Designing a minibinder against a phage-related protein from Fibrobacteraceae

The binder covers a largely helical surface of this phage-related protein, where nonpolar side chains lie among charged ones and loops form the edges. It is an 84-residue minibinder that meets the target with two helices, here called helix 1 and helix 2.

Target sequence: MEFIFFPDPQSYDPQRGEFKDQTGDVGKEIKDLSKRHRDLYLRVKTFLEVLLKVSDLTPFLRIEQIYKFPKEYEDLYEMRIPKQARGGVFRIYFCMSLRKLNTLILLCAELKHKTKPMKLETAMQKMKQYKELVKQGVMS

Starting binder: SDEEFYDLLKTAVDMQDDLYERLEKDEDAKIKSEVTTSGHKLELERDEDGNFIFRVDGEVRAKSKDPNELMKLMLEYLFKLHNQ

Backbone model:
């Protein structure tokens, strides 16, 4: 898989920096984790490194570490790191690129301890913005 | 089969989440866990030298003093095995 840290149109390149050095909401949230929750940051970094090496998300959908939202939120996904924990779950909302194979558009992220996610509507808004930028030829 | 792989992957991820939780509570936690799934025995332990060791059917498949590197190697091994 490849990553685009929305709204940056450029695919993630390790020569330009680590995940925590990326712009956008997801980059900022990972950077905050690296300062405040180092063990969770390392878990997030590790999972993203595994995703860079896989070409199919189906295994993670089947084990429910990645979730595909139903029709109202069509095309929206979330990944959960860790998959289950009492101390909090880091959630990254993403959609698949409309133009590039095996490319995740990372929309926004949040750390949630016990309650329902608070950024689902933000993720939908960013996904709509992404789709509009693709239509304008600005993003892939 | 794909179903056997999904069972192995789910079990490995569950073992990783448990390891993460134990280490968050106690950095020096003694780790020894074992689960049998789809005819395979998965083991995760910490040896006397502080190495984290992942075994499948008695064979060492990942080893590291860094628990996050071990977790990565566990998943990489399972994907490698499934693609063969």
């Amino acid at each position: 898989m490849e990553f685009i840290f929305f709204p940056d149109p450029q695919s993630y390149d390790p020569q330009r920096g680590e995940f925590k050095d990326q712009t956008g909401d997801v980059g900022k949230e990972i950077k905050d984790l690296s300062k405040r929750h180092r063990d969770l940051y390392l878990r997030v970094k590790t999972f993203l490194e595994v995703l860079l090496k896989v070409s199919d998300l189906t295994p993670f959908l089947r084990i429910e570490q990645i979730y595909k939202f139903p029709k109202e939120y069509e095309d929206l996904y979330e990944m959960r790191i860790p998959k289950q924990a009492r101390g909090g779950v880091f959630r990254i909302y993403f959609c698949m690129s409309l133009r590039k194979l095996n490319t995740l558009i990372l929309l926004c992220a949040e750390l949630k301890h016990k309650t329902k996610p608070m950024k689902l509507e933000t993720a939908m808004q960013k996904m709509k913005q992404y789709k509009e930028l693709v239509k304008q030829g600005v993003m892939s | 089969s794909d179903e056997e792989f999904y069972d192995l992957l789910k079990t490995a991820v569950d073992m990783q989440d448990d390891l993460y939780e134990r280490l968050e509570k106690d950095e020096d936690a003694k780790i020894k866990s074992e689960v049998t799934t789809s005819g395979h025995k998965l083991e995760l332990e910490r040896d006397e030298d502080g190495n984290f060791i992942f075994r499948v059917d008695g064979e060492v498949r990942a080893k590291s003093k860094d628990p996050n590197e071990l977790m990565k190697l566990m998943l990489e091994y399972l994907f490698k095995l499934h693609n063969q």

Every structure here is computed, and each shift in binding comes from prediction, not experiment. Each step mutates the working design, the best binder so far, and is compared with it.

Problem: The starting binder receives D17N in helix 1 and F79R in helix 2. How does it fare?

Solution: The pair is expected to reduce affinity greatly and is dropped. The binder's Asp17 forms a salt bridge with target Arg43 and a hydrogen bond to the backbone of target Lys83, while its Phe79 rests against target Val54, Pro59 and Phe60. The variant cannot be placed reliably, so its contacts are unknown. Neutralizing an ion pair and putting charge on a nonpolar patch are both plausible causes.

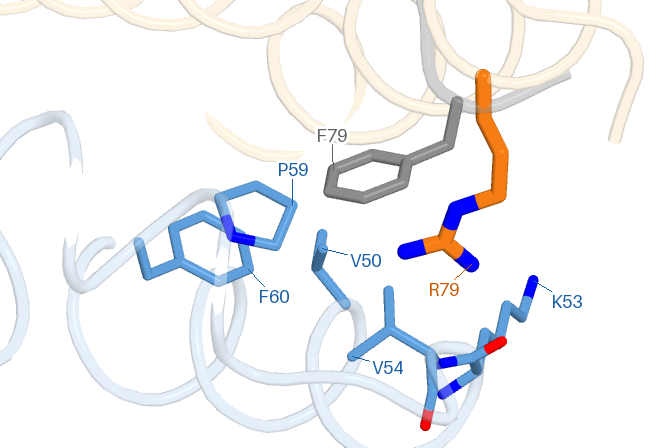
F79R, with the variant laid onto the earlier pose, showing the old side chain in gray, the new one in orange and target residues including Val54, Pro59 and Phe60 in blue. Each close-up shows one of several predicted models, with close polar atoms joined by dashes; only those that persist from model to model count as bonds in the text.

Problem: What follows from D14E and Y20F in helix 1, E48K in a loop and L81K in helix 2?

Solution: The variant ranks about level, and the working design stays. Binder Tyr20 touches target Asp39, Leu40, Arg43 and Pro82, whereas phenylalanine keeps only Arg43. Binder position 14 loses a marginal contact, and positions 48 and 81 have no lasting contact in either form. The tyrosine's wider reach seems dispensable, unless the other mutations offset its loss.

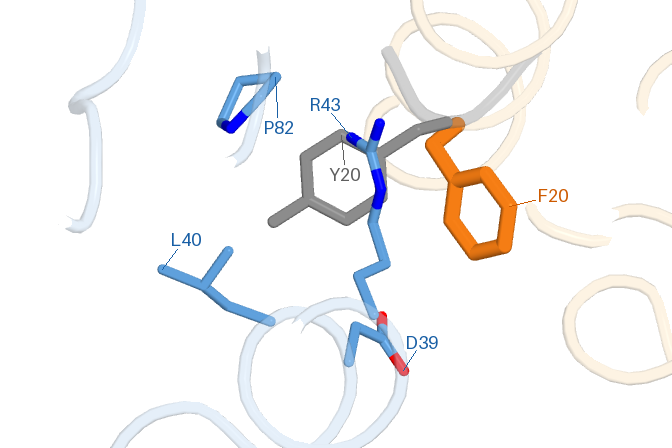
Y20F beside target Asp39, Leu40, Arg43 and Pro82.

Problem: What is the effect of Y6R and E21D, both in helix 1?

Solution: This variant ranks lower and is set aside. Binder Tyr6 lies against target Pro59 and Arg62, but arginine keeps only Arg62, whose salt bridge passes from binder Glu3 to Asp2. At binder position 21, a hydrogen bond to the backbone of target Arg86 fades to a slight touch. Losing the ring against proline may matter, though neither mutation is isolated.

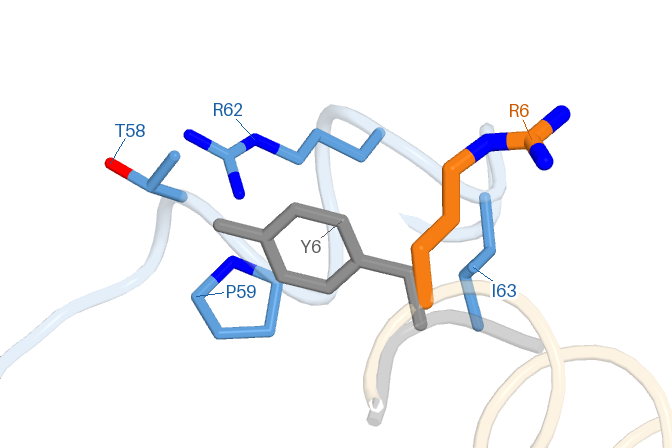
Y6R with target Thr58, Pro59, Arg62 and Ile63.

Problem: How does the binder respond to L9T, D17E and Y20K in helix 1 with L75N in helix 2?

Solution: It ranks far lower, so none is kept. The binder adopts a different pose. Its Leu9 originally touches target Pro59, Phe60 and Ile63, and threonine loses Phe60. Binder Glu17 and Lys20 leave target Arg43 for Arg62, the first forming a salt bridge and the second facing a like charge. Binder position 75 trades target Val50 for Arg62 and Ile63. Making both leucines polar may remove anchors that hold the original pose.

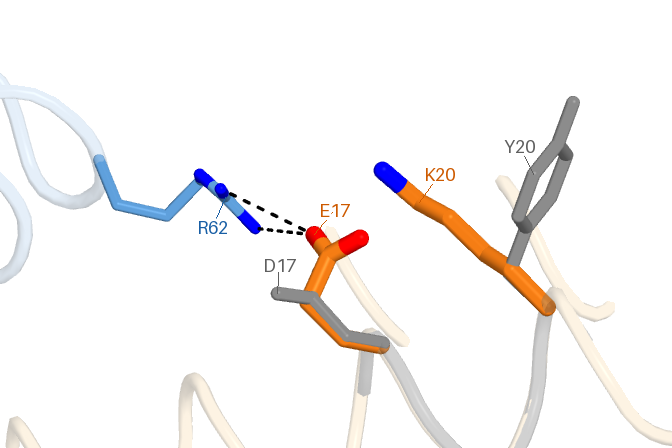
Y20K and D17E near target Arg62, with the old binder laid onto the new pose.

Problem: What does F79E do on its own in helix 2?

Solution: It is expected to reduce affinity sharply and is discarded. The binder's phenylalanine covers target Val54, Pro59 and Phe60, while glutamate holds no lasting contact. Small gains elsewhere, including binder Asn68 against target Thr46, do not compensate. A carboxylate favors water, which probably makes it a poor partner for this nonpolar patch.

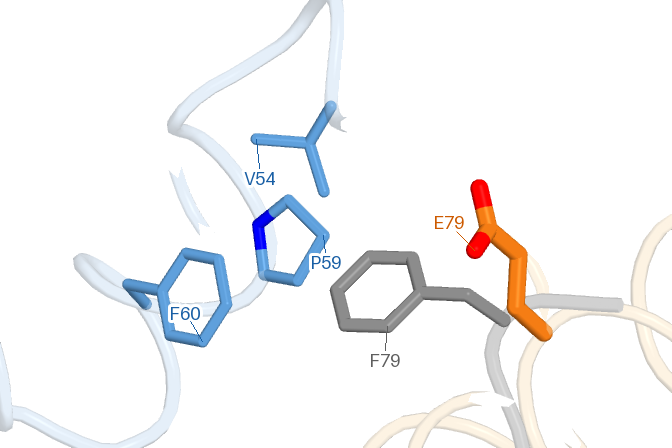
F79E beside target Val54, Pro59 and Phe60.

Problem: Helix 1 takes E3D and L9R. What happens?

Solution: The variant ranks far lower and is abandoned. In the working design, Glu3 pairs with target Arg62 and Leu9 nestles against target Pro59, Phe60 and Ile63. No dependable arrangement emerges for the variant. Forcing a long, charged arginine among those nonpolar residues is the likelier cause, though the shorter acid could contribute.

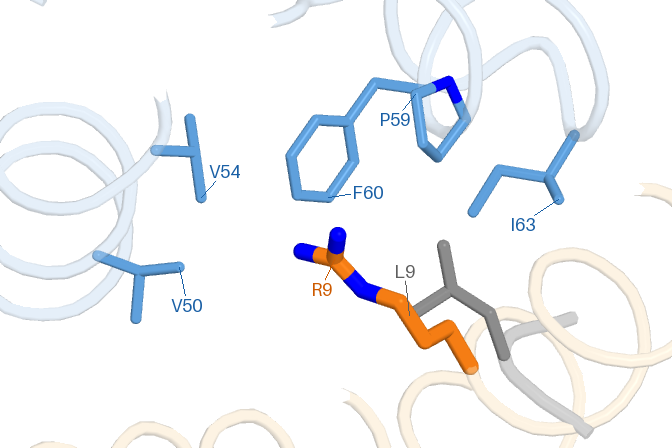
L9R near target Pro59, Phe60 and Ile63, with the variant laid onto the earlier pose.

Problem: What comes of Y6D in helix 1 together with K72H in helix 2?

Solution: A large drop in affinity is expected, and the working design stands. Binder Asp6 gains a salt bridge with target Arg62, but the tyrosine's contact with target Pro59 is gone, as is binder Glu3's bridge to Arg62. Binder His72 touches target Thr46, Glu49 and Val50 and hydrogen-bonds to Lys53, yet lacks the lysine's salt bridge with Glu49. The new polar contacts apparently cannot repay these losses.

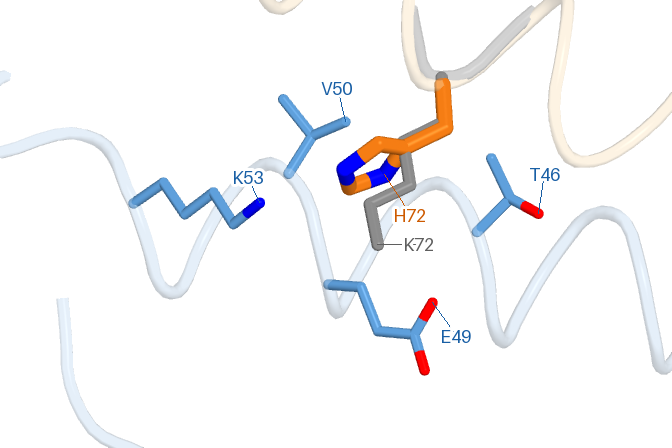
K72H among target Thr46, Glu49, Val50 and Lys53.

Problem: How does the single mutation E76L in helix 2 compare?

Solution: It is expected to enhance affinity and joins the working design. Binder Glu76 forms a salt bridge with target Lys53, whereas leucine lies against both Lys53 and Val50. Binder Lys72 also reaches Val50 and no longer sits close to the like charge of Lys53. An exposed salt bridge is often worth little in water, so covering valine and the lysine's hydrocarbon stem is probably the better trade.

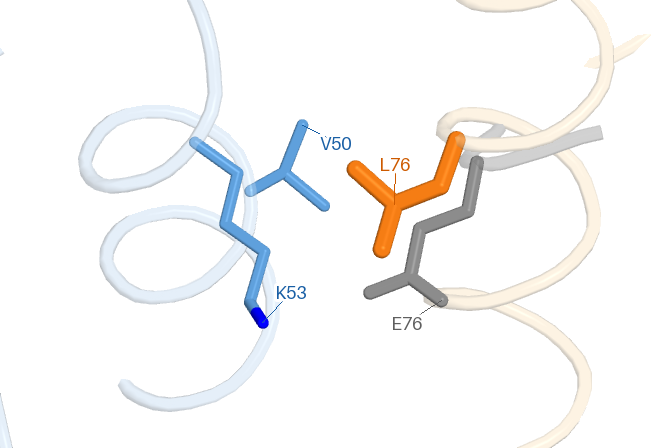
E76L beside target Val50 and Lys53.

Problem: What results from K10E in helix 1 and N68F in helix 2?

Solution: The variant ranks higher, and both mutations are carried forward. Binder position 10 keeps its contact with target Ile63 while turning a like-charge encounter with target Lys83 into a salt bridge. Binder Asn68 only grazes the target, but phenylalanine settles against Asp39, Leu42 and Arg43. Both changes make chemical sense, and their shares cannot be separated.

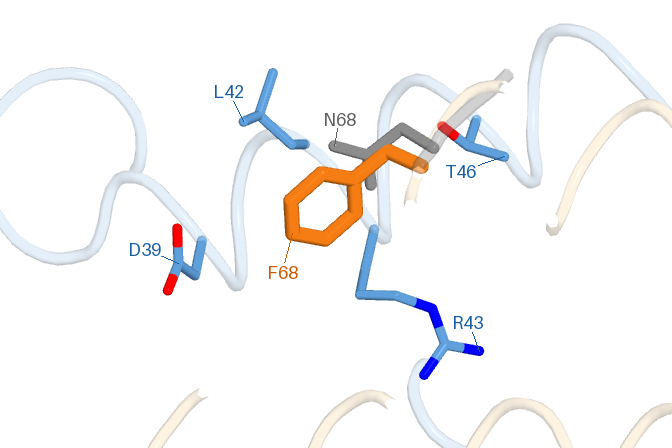
N68F with target Asp39, Leu42, Arg43 and Thr46.

Problem: Where do K25A in helix 1 and F79H in helix 2 leave the design?

Solution: They are expected to reduce affinity and are not retained. Alanine at binder position 25 removes a positive charge near target Arg86, which should be harmless. Binder His79, however, touches only target Val54, losing Pro59 and Phe60. A smaller, more polar ring seems unable to replace phenylalanine.

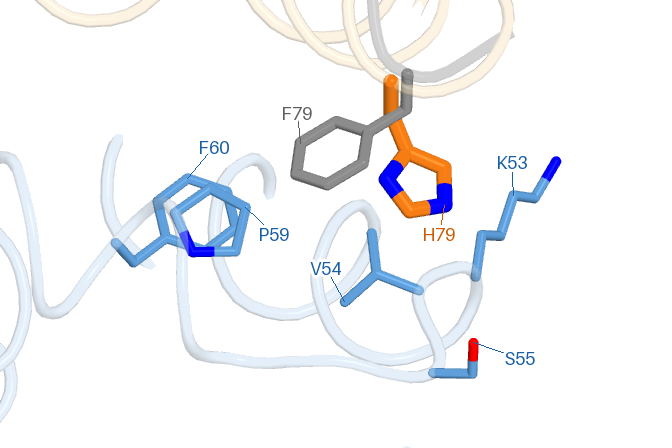
F79H near target Val54, Pro59 and Phe60.

Problem: What is the result of Y6E and E21K in helix 1 plus K72E and L75Q in helix 2?

Solution: The set ranks far lower and is rejected. The pose shifts. Binder Glu6 bridges to target Arg62 but leaves Pro59, and binder Glu3 loses its own bridge. Binder Glu72 pairs with target Lys53 but now faces the like charge of Glu49. Binder Gln75 still meets target Val50, with a polar group where leucine offered hydrocarbon, and binder Lys21 makes no lasting contact. Several losses probably add up.

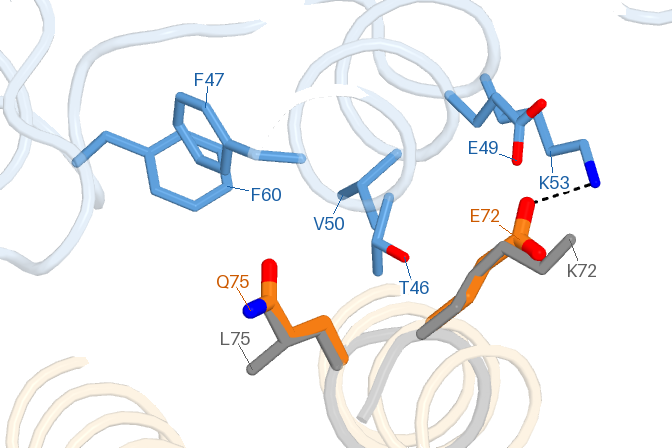
K72E and L75Q near target Thr46, Glu49, Val50 and Lys53.

Problem: How do E10A and E21L in helix 1 perform with F68W and M71A in helix 2?

Solution: Affinity is expected to fall steeply, so the working design is unchanged. Binder Ala10 keeps target Ile63 but forfeits the bridge to Lys83, and binder Ala71 gives up methionine's contact with target Arg43. Binder Trp68 touches the same residues as phenylalanine, while Leu21 loses only faint contacts. The alanines are reasonable suspects, although the bulkier tryptophan cannot be cleared.

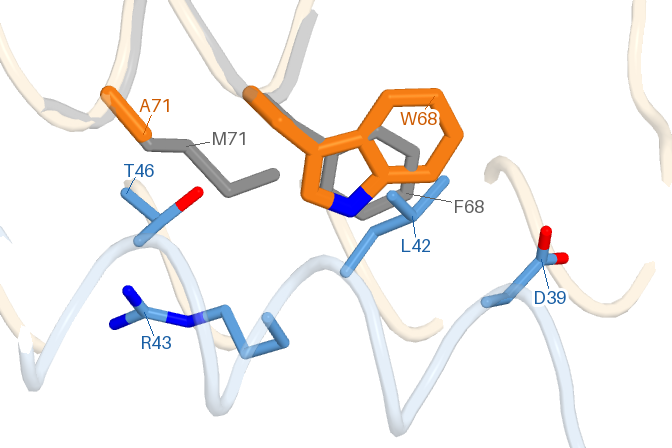
F68W and M71A beside target Asp39, Leu42, Arg43 and Thr46.

Problem: What happens with Q16S in helix 1 and F79D in helix 2?

Solution: This pair ranks far lower and goes no further. Binder position 16 loses just a light touch on target Arg43. Binder Asp79 retains target Val54 but not Pro59 or Phe60, and binder Val13 and Asp17 lose their hold on target Lys83. Given the result with glutamate alone, the acid at position 79 is the likely cause.

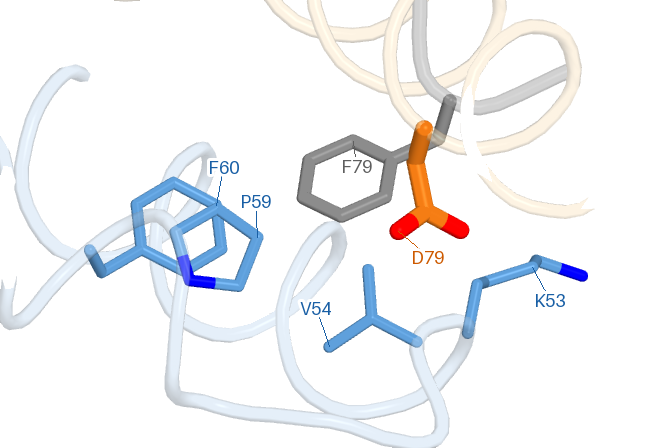
F79D with target Lys53, Val54, Pro59 and Phe60.

Problem: What is the effect of Q16A, Y20L and E21D in helix 1 with S38A in a loop?

Solution: Together they are expected to enhance affinity, and all enter the working design. Binder Leu20 keeps only target Arg43 of the tyrosine's partners. Binder Asp21 forms a salt bridge with Arg43, where glutamate merely skimmed target Gln84, Ala85 and Arg86, and binder Asp14 gains a bridge to target Lys83. Neither alanine makes a lasting contact, and binder Met71 leaves Arg43. The smaller leucine may let acids gather around the arginine, which could explain why E21D formed no such bridge beside tyrosine, but no single mutation can be credited.

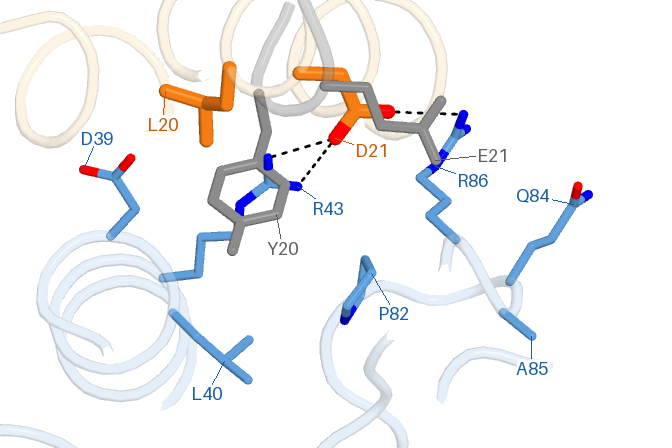
Y20L and E21D near target Asp39, Arg43, Pro82 and Arg86.

Problem: How does F79V alone in helix 2 fare?

Solution: It ranks lower, and phenylalanine stays. The binder's valine touches target Val54 but falls short of Pro59 and Phe60. Nonpolar character alone seems insufficient here, since the side chain must also span the patch.

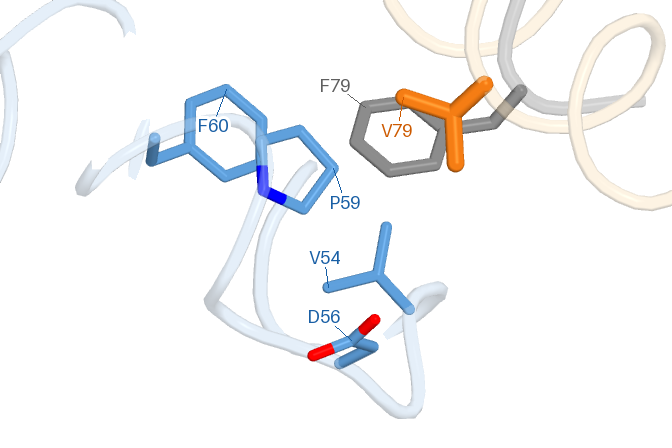
F79V beside target Val54, Asp56, Pro59 and Phe60.

Problem: What does L20D do by itself in helix 1?

Solution: It is expected to reduce affinity, so leucine remains. Binder Asp20 keeps the contact with target Arg43 and adds a salt bridge, but sits near the like charge of target Asp39. Binder Asp21 and Glu24 both lose their bridges to Arg43. The extra acid appears to compete with its neighbors for a partner they already serve.

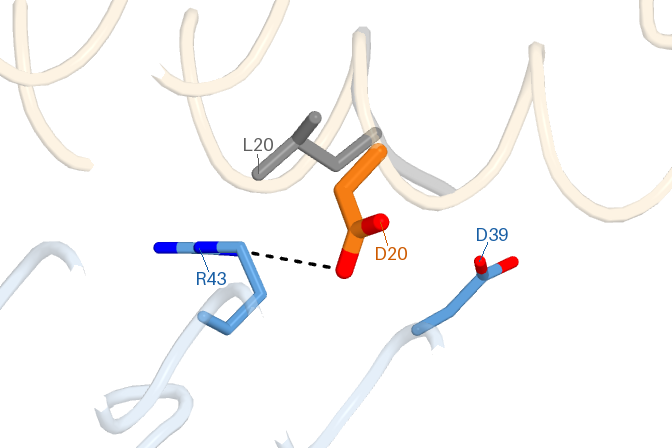
L20D with target Asp39 and Arg43.

Problem: What follows from E10K and L20F in helix 1 with F68N and M71Y in helix 2?

Solution: The variant ranks lower and is not adopted. Binder Lys10 replaces the bridge to target Lys83 with a like-charge encounter, and binder Asn68 keeps target Leu42 but loses Arg43. Binder Phe20 still touches Arg43, although Asp21 no longer bridges to it. Binder Tyr71 only brushes target Thr46, where methionine rested firmly. Undoing the earlier gain from K10E and N68F probably explains part of the decline.

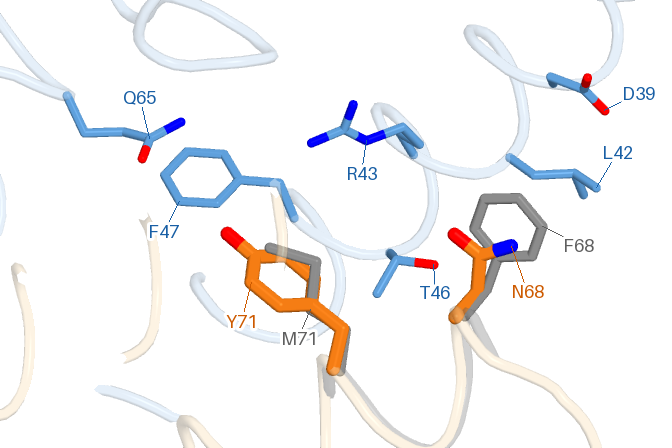
F68N and M71Y near target Leu42, Arg43, Thr46 and Phe47.

The best design overall carries K10E, Q16A, Y20L, E21D, S38A, N68F and E76L. It ranks far higher than the starting binder, and its interface is predicted with confidence.

Final binder: SDEEFYDLLETAVDMADDLLDRLEKDEDAKIKSEVTTAGHKLELERDEDGNFIFRVDGEVRAKSKDPFELMKLMLLYLFKLHNQ

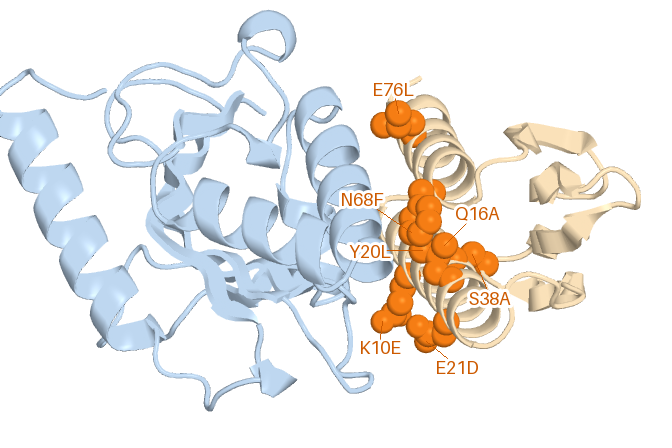
The final complex, with the target in pale blue, the binder in pale orange and side chains that differ from the start as orange spheres.

The predictions favor a nonpolar center over target Val50, Val54, Pro59, Phe60 and Ile63. The clearest requirement is a large nonpolar ring at binder position 79, and single mutations also support leucine over glutamate at 76 and over aspartate at 20. Evidence from combined mutations favors binder Tyr6 against target Pro59, leucines at 9 and 75, and Phe68 against target Leu42 and Arg43.

Around that center, the predictions favor complementary charges: binder Glu3 for target Arg62, Glu10 and Asp14 for target Lys83, Asp17, Asp21 and Glu24 for target Arg43, and Lys72 for target Glu49. They disfavor charged or smaller side chains at binder position 79, charged replacements for Tyr6, polar ones for Leu9 and Leu75, and a new salt bridge that comes at the cost of existing ones.